# Substitutions in a minibinder against an archaeal PHP domain-containing protein

The target is a PHP domain-containing protein from Archaea, possibly a single domain of it.

Target sequence: MRARGLGAEIIVVHGETIVEPVIPGTNHVAVSCPEVDILAHPGLITVDDAELARENGVTLELSARKGHCLGNGHVAGVAREVGVPVVIDTDTHAPGDLLDYDMARRVGLGAGLDESEVEEALVKNPRKLLKGNGII

Starting binder sequence: MTVIIVITKTGNNFEILIFYFDDDGEVFQPARIYLENATDEEAMKKVEEHIKEIRKREGDRVKEVKIFAAEIN

In silico complex, binder last:
């Protein structure tokens, strides 16, 4: 059962990135937890962990952030194979890093998504997250 | 459009998600901000900085900013 933090929280766990040290097994623990909404920048996520994400309602992030984006093609490919939703955003440090739609679309296409998958990642899946937690 | 900002605090860390929500129900997520070992004041300053940039880029299309905040343990 999801914790009754009843409102507006969206729970993000930071995944096993390609470019930064993260404790091995972090992806697996995160996707085993149905309370987690997004597994951020999950690097070289395994097919088995992506399947758990799908089963538990965990969305995977494709990151526009330099460095983390190196894993996007793998994440997109595994996500397509398994049918787990993705979102595209940037892990911003400064307001200048805000994505516009065209840049976010290019990030998705560059990761190997087709136009329909990009629309899901940019529009449908974020909407689902907001509806799922009662924000909209 | 409405700018929706979702702030989730765990310990001294903040996950801040920014969404654009238009009148047709379309959503877009331009950013996620992670702050490690930050105060509430620092987190809100980051939010304000991003709101300012969004208003600069989007102008009159920003009709409303809604901020949702929660702390989890």
């Amino acid at each position: 059962m999801r914790a009754r933090g009843l409102g507006a929280e969206i729970i993000v766990v930071h995944g096993e990135t390609i470019v930064e040290p993260v404790i091995p097994g972090t992806n697996h623990v995160a996707v085993s937890c149905p309370e987690v909404d997004i597994l951020a920048h999950p690097g070289l996520i395994t097919v088995d962990d992506a399947e758990l994400a799908r089963e538990n309602g965990v969305t995977l992030e494709l990151s526009a952030r330099k460095g983390h984006c190196l894993g996007n093609g793998h994440v997109a490919g595994v996500a397509r194979e398994v049918g787990v939703p993705v979102v595209i955003d940037t892990d911003t440090h400064a307001p200048g890093d805000l994505l516009d739609y065209d840049m976010a679309r290019r990030v998705g296409l560059g990761a190997g998504l087709d136009e329909s998958e990009v629309e899901e990642a940019l529009v449908k899946n974020p909407r689902k997250l907001l509806k799922g937690n009662g924000i909209i | 459009m409405t700018v929706i900002i979702v702030i989730t605090k765990t310990g001294n860390n903040f996950e801040i998600l920014i969404f654009y929500f238009d009148d047709d129900g379309e959503v877009f997520q331009p950013a996620r901000i992670y702050l490690e070992n930050a105060t509430d004041e620092e987190a809100m300053k980051k939010v304000e900085e991003h709101i300012k940039e969004i208003r600069k880029r989007e102008g009159d299309r920003v009709k409303e900013v809604k901020i949702f905040a929660a702390e989890i343990n």

All structures and binding outcomes described here are computational predictions, not laboratory measurements.

Round 1. The binder substitution E26S improves predicted binding over the starting design. In strand 3, the glutamate lies against target V123 and forms a salt bridge with target R127, whereas serine only grazes them. Binder Q29 also loses contact with target P126. These losses do not explain the improvement. E26S is kept, and this design becomes the parent, the running best on which substitutions are made and judged.

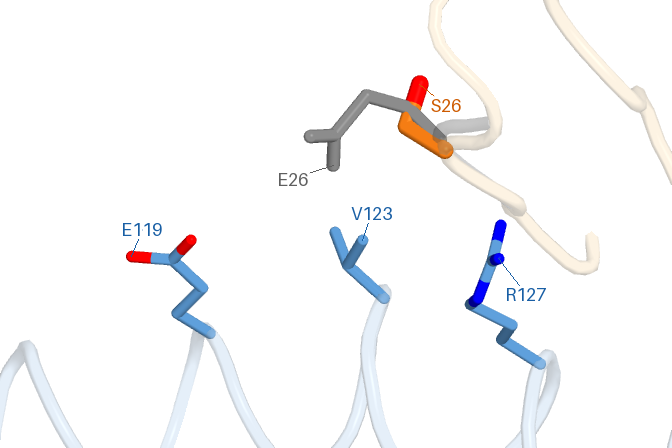
Binder E26S near target E119, V123 and R127, with the old side chain in gray, the new one in orange and target residues in blue. Only one of the repeated predictions is pictured each time, with dashes for its possible hydrogen bonds; the text counts only contacts that most of the models share.

Round 2. L17F leaves predicted binding essentially unchanged. The leucine, in binder strand 2, touches target I10, and the larger ring also reaches target V12 and I38. Elsewhere, binder A70 replaces V6 against target E9, and binder R32 loses its contact with target V12 and its hydrogen bond to target H14. Gains and losses may cancel. The parent retains L17.

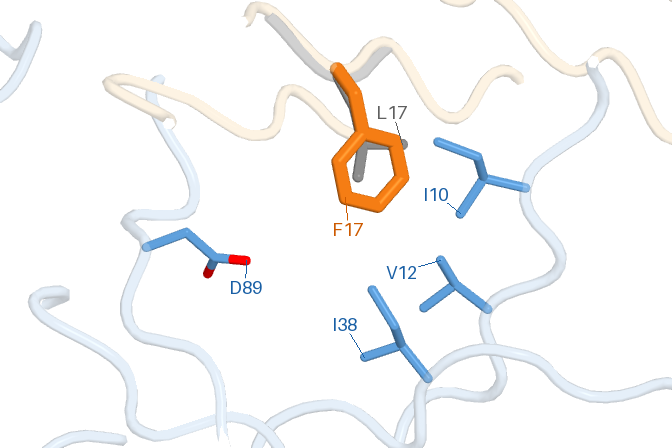
Binder L17F with target I10, V12, I38 and D89.

Round 3. P30G is predicted to be damaging. The proline sits in the binder loop between strands 3 and 4, resting on target L98 and making a main-chain hydrogen bond with target L99. Glycine keeps the bond but gives up the L98 contact, although binder Q29 regains target P126. The missing nonpolar surface and a more flexible loop are both plausible causes. Proline stays.

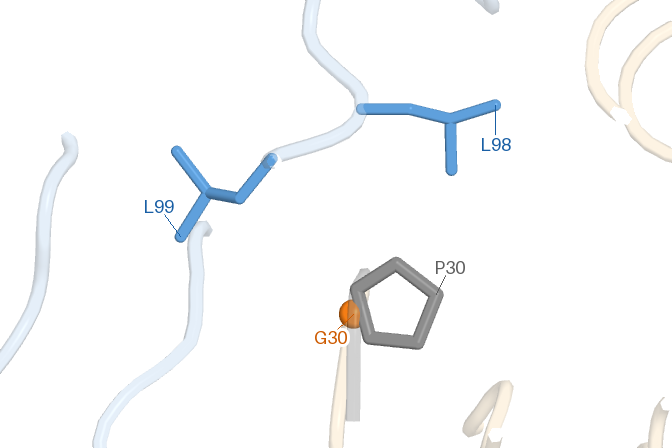
Binder P30G beside target L98 and L99.

Round 4. With F68Y, predicted binding is about the same as for the parent. Either ring at this site in binder strand 5 lies against target A8 and I135, and the added hydroxyl appears to find no partner on the target. The substitution is not carried forward.

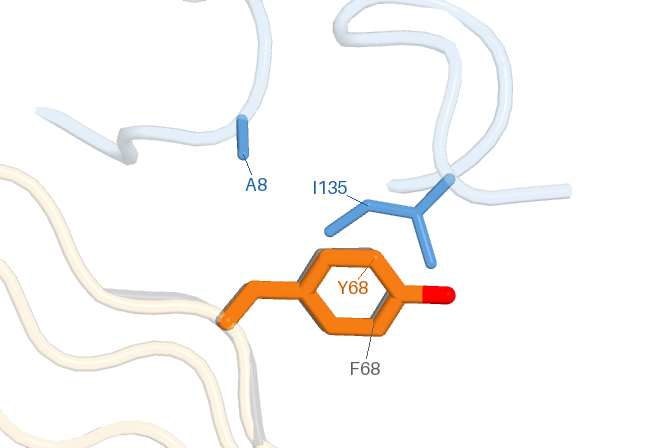
Binder F68Y next to target A8 and I135.

Round 5. H50F is predicted to be advantageous. From binder helix 1, histidine contacts target A94, P95 and L98; phenylalanine holds these and extends to target T92 and H93. Contacts also form between binder Q29 and target P126, binder P30 and target L99, and binder I33 and target H93. A larger, nonpolar ring probably fits the alanine, proline and leucine surface better than the polar imidazole does. H50F joins E26S in the parent.

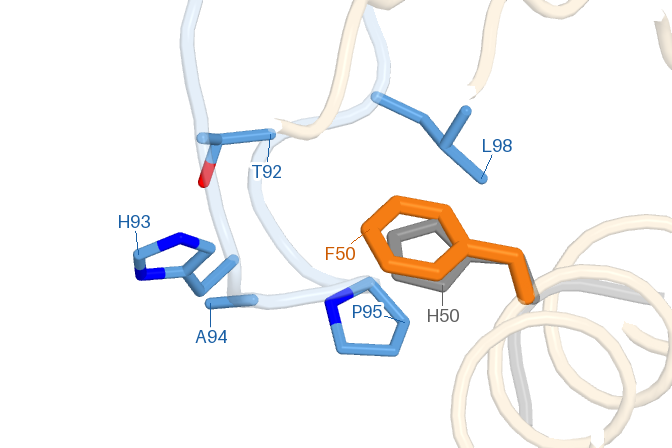
Binder H50F with target T92, H93, A94, P95 and L98.

Round 6. Predicted binding is effectively unchanged by E53M. Glutamate and methionine both reach target P95 and L98 from binder helix 1, and binder R57 gains a contact with target G96. The aliphatic stem of glutamate may already supply what this patch can use, leaving little for methionine to add. E53 is retained.

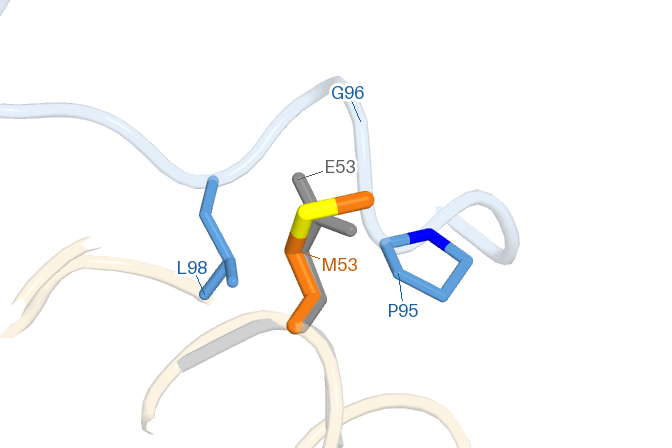
Binder E53M near target P95, G96 and L98.

Round 7. F19L is predicted to be tolerated. The phenylalanine in binder strand 2 spans target I10, P126 and L130, while leucine reaches only L130. Binder S26 settles against target V123. A smaller hydrophobic side chain thus seems sufficient here, but it brings no advantage and the parent keeps F19.

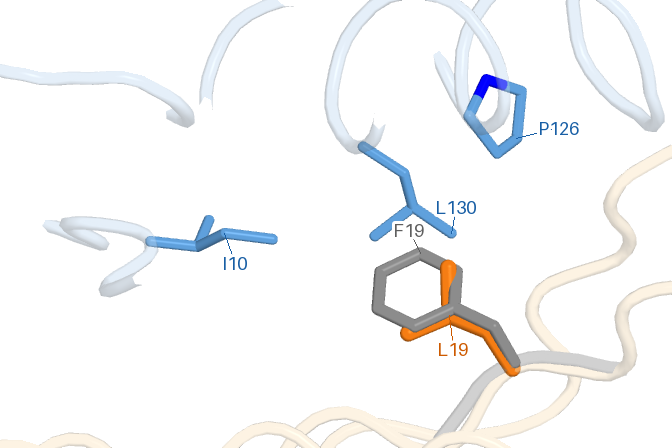
Binder F19L with target I10, P126 and L130.

Round 8. P30H reduces predicted binding. Histidine still hydrogen-bonds to the main chain of target L99, but lacks the proline's close fit against target L98 and L99. Binder F28 also parts from target L99, and binder I33 from target H93. Since both glycine and histidine fare worse, the compact nonpolar ring of proline, or its restraint on the loop, is probably what matters. The substitution is dropped.

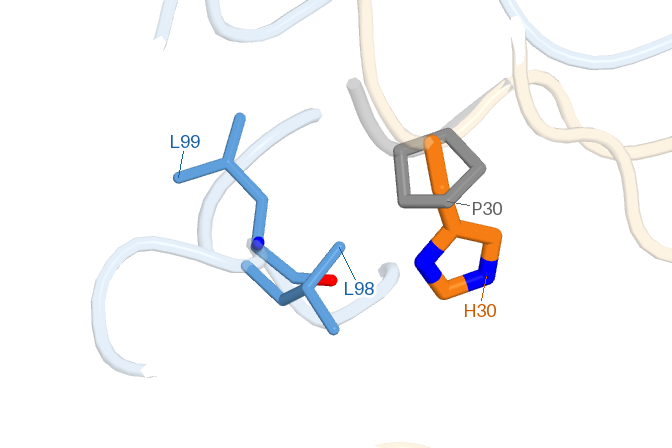
Binder P30H beside target L98 and L99.

Round 9. V27L is predicted to be damaging. In binder strand 3, both side chains meet target P126, R127 and L130, so the differences lie elsewhere. Binder F28 gains target L122, but binder I4, V6 and Q29 lose target I135, E9 and P126, respectively. The longer leucine may shift the way the binder's sheet sits on the target, and β-branched valine is generally better suited to a strand. V27 remains.

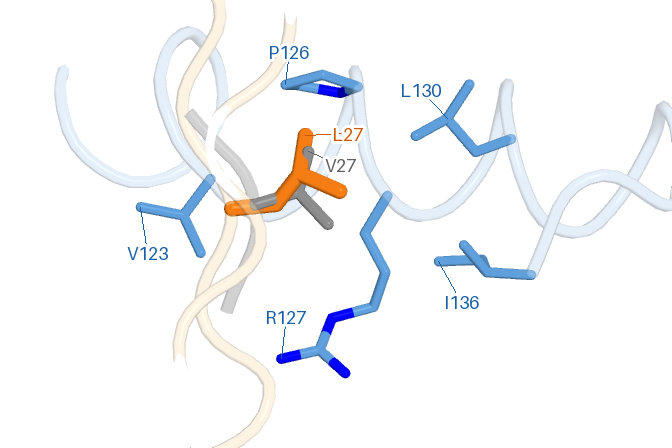
Binder V27L with target V123, P126, R127, L130 and I136.

Round 10. F68T leaves predicted binding about level with the parent. Threonine merely brushes target A8, where the ring lay against both A8 and I135, and binder I4 also loses target I135. Together with F68Y, this suggests that the contacts at this strand 5 position contribute little. The parent keeps phenylalanine.

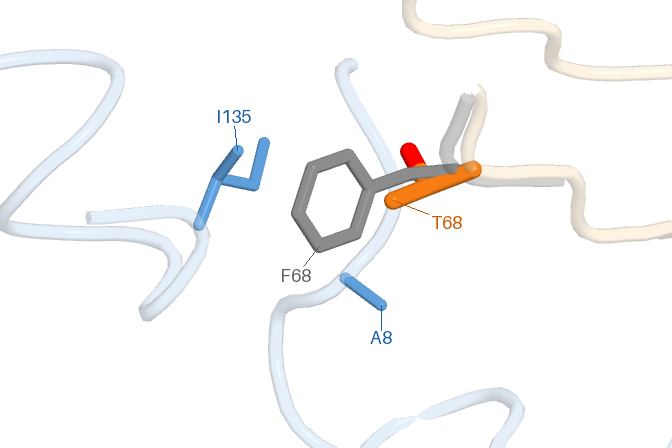
Binder F68T next to target A8 and I135.

Round 11. Predicted binding is improved by Q29F. The glutamine, in the binder loop after strand 3, hydrogen-bonds to target D89 and lies against D89 and P126. Phenylalanine forfeits the bond but stays in touch with both residues and adds target I38 and V87. Binder L17 now reaches target V12, while target V123 gains a contact with binder S26 and a main-chain hydrogen bond with binder V27. Covering the hydrophobic I38 and V87 probably outweighs the lost polar interaction. The parent now carries E26S/Q29F/H50F.

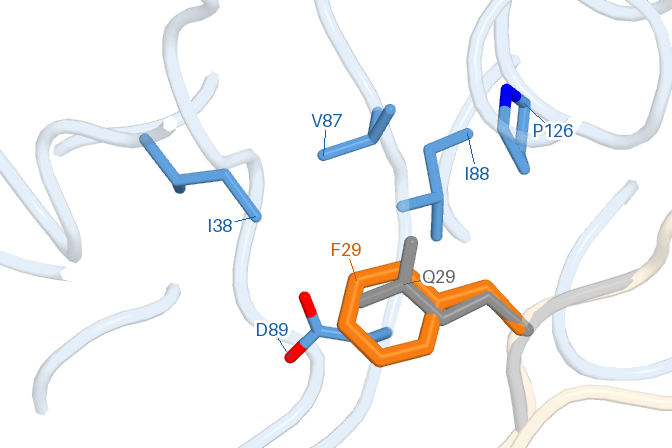
Binder Q29F with target I38, V87, I88, D89 and P126.

Round 12. L17N is predicted to be tolerated. Asparagine keeps the strand 2 contact with target I10 but not that with V12, and target H14 loses its close contact with binder E15 and its hydrogen bond with binder R32. Neither an aromatic nor a small polar replacement shifts the outcome appreciably, so position 17 appears permissive. Leucine is retained.

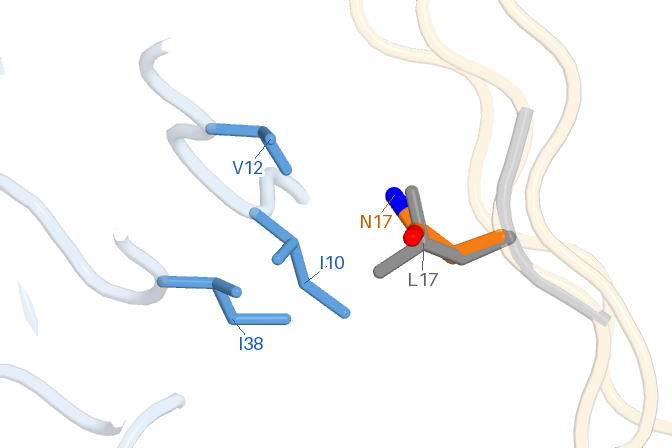
Binder L17N near target I10, V12 and I38.

Round 13. With R57Y, predicted binding is reduced. The arginine extends from binder helix 1 to hydrogen-bond with the main chain of target G96 and L98, whereas tyrosine makes no lasting contact with the target. The links from binder S26 and V27 to target V123 also disappear. A long, flexible donor can likely reach the carbonyls of this stretch in a way that a rigid phenol cannot. R57 stays.

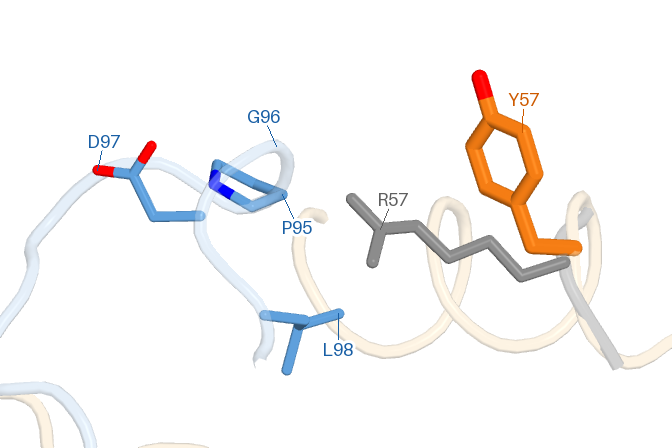
Binder R57Y with target P95, G96, D97 and L98.

Round 14. Y34D produces no appreciable change in predicted binding. Like tyrosine, aspartate in binder strand 4 touches target H14 and hydrogen-bonds through its own main chain to target H93. That bond needs no particular side chain, which may be why the ring is dispensable. The parent is left as it is.

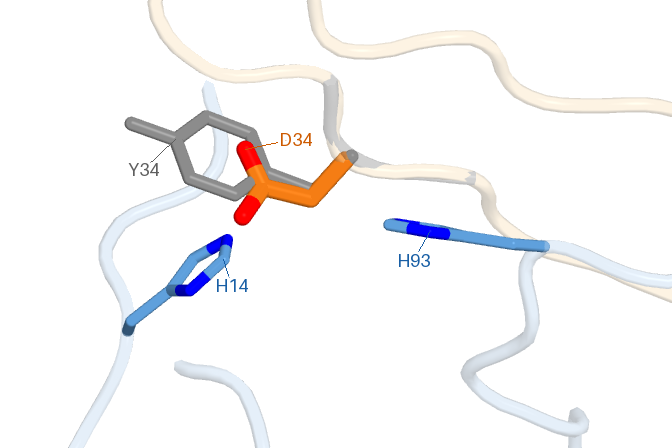
Binder Y34D beside target H14 and H93.

Round 15. F28D greatly reduces predicted binding. The phenylalanine in binder strand 3 nestles among target L99, D100, Y101 and A104. Aspartate makes only glancing contact with target Y101, L122 and V123, and binder S26 and V27 lose their hold on V123. The likely cost is that a largely nonpolar patch is uncovered, perhaps compounded by a negative charge near target D100. The parent keeps F28.

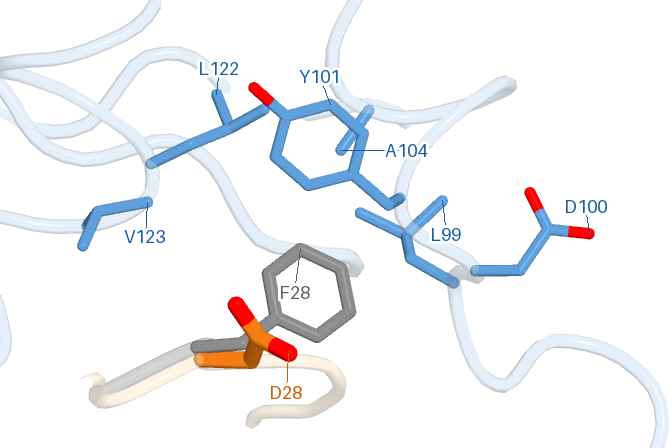
Binder F28D with target L99, D100, Y101, A104, L122 and V123.

Round 16. A31L is predicted to be severely damaging. The alanine in binder strand 4 only skims target D89, T90, T92 and L98, while leucine presses against L98. Binder P30 gains a main-chain hydrogen bond with target T90, and binder R57 gains a bond to the backbone of target P95 and a contact with L98. However, binder F28 loses target L99, and binder S26 and V27 lose target V123. This exchange does not by itself explain so large an effect; one possibility is that leucine is too bulky for the space and displaces the neighboring segment. Alanine is retained.

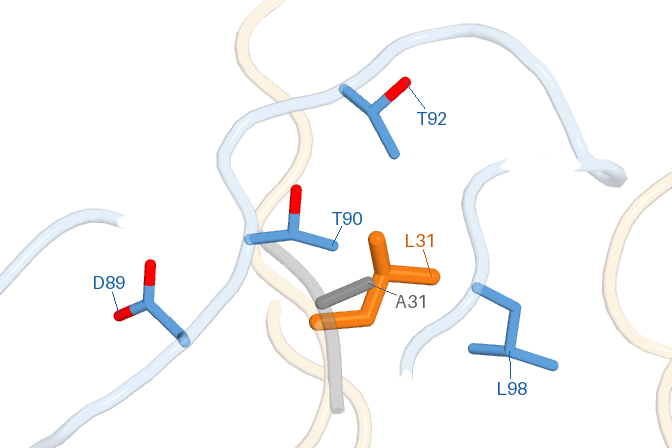
Binder A31L near target D89, T90, T92 and L98.

Round 17. Predicted binding is practically unchanged with A70S. In binder strand 5, alanine makes marginal contact with target E9, and serine is similarly peripheral to target A8 and E9. The hydroxyl seems to add nothing at this edge of the interface, and the substitution is not adopted.

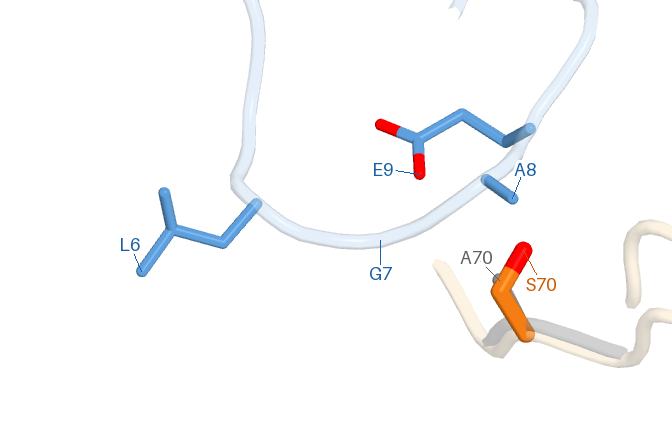
Binder A70S with target L6, G7, A8 and E9.

The best design overall is the parent from round 11, E26S/Q29F/H50F. Its predicted binding is greatly improved over the starting design, and its interface is modelled with confidence.

Final binder sequence: MTVIIVITKTGNNFEILIFYFDDDGSVFFPARIYLENATDEEAMKKVEEFIKEIRKREGDRVKEVKIFAAEIN

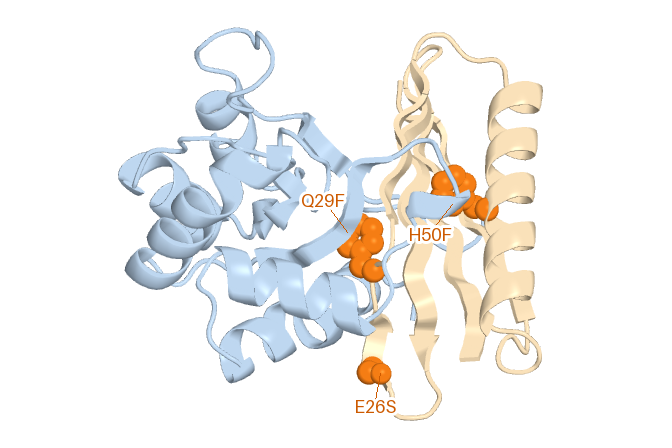
The whole final complex, with the target in pale blue, the binder in pale orange and the side chains that differ from the start as orange spheres.

For this target, the predictions favor a closely fitted, nonpolar binder segment from position 27 to 31. Valine at 27 lies on the target helix bearing P126 and L130, phenylalanine at 28 covers target L99, Y101 and A104, and phenylalanine at 29 reaches target I38 and V87. Proline is preferred at 30 and a small side chain at 31. From binder helix 1, the target stretch from T92 to L98 is best met by phenylalanine at 50 and by arginine at 57, which bonds to its main chain. Serine is favored over glutamate at 26, for reasons the contacts do not reveal. Binder R32 forms salt bridges with target E61 and D91 and main-chain bonds with T90 and T92, but its importance is untested.

Binder positions 17, 19, 34, 53, 68 and 70 accept the replacements tried with little predicted effect. The predictions argue most strongly against aspartate at 28 and the bulk of leucine at 31, and also against leucine at 27, glycine or histidine at 30, and tyrosine at 57. They favor added hydrophobic surface where it reaches new parts of the target while the neighboring binder residues keep their contacts.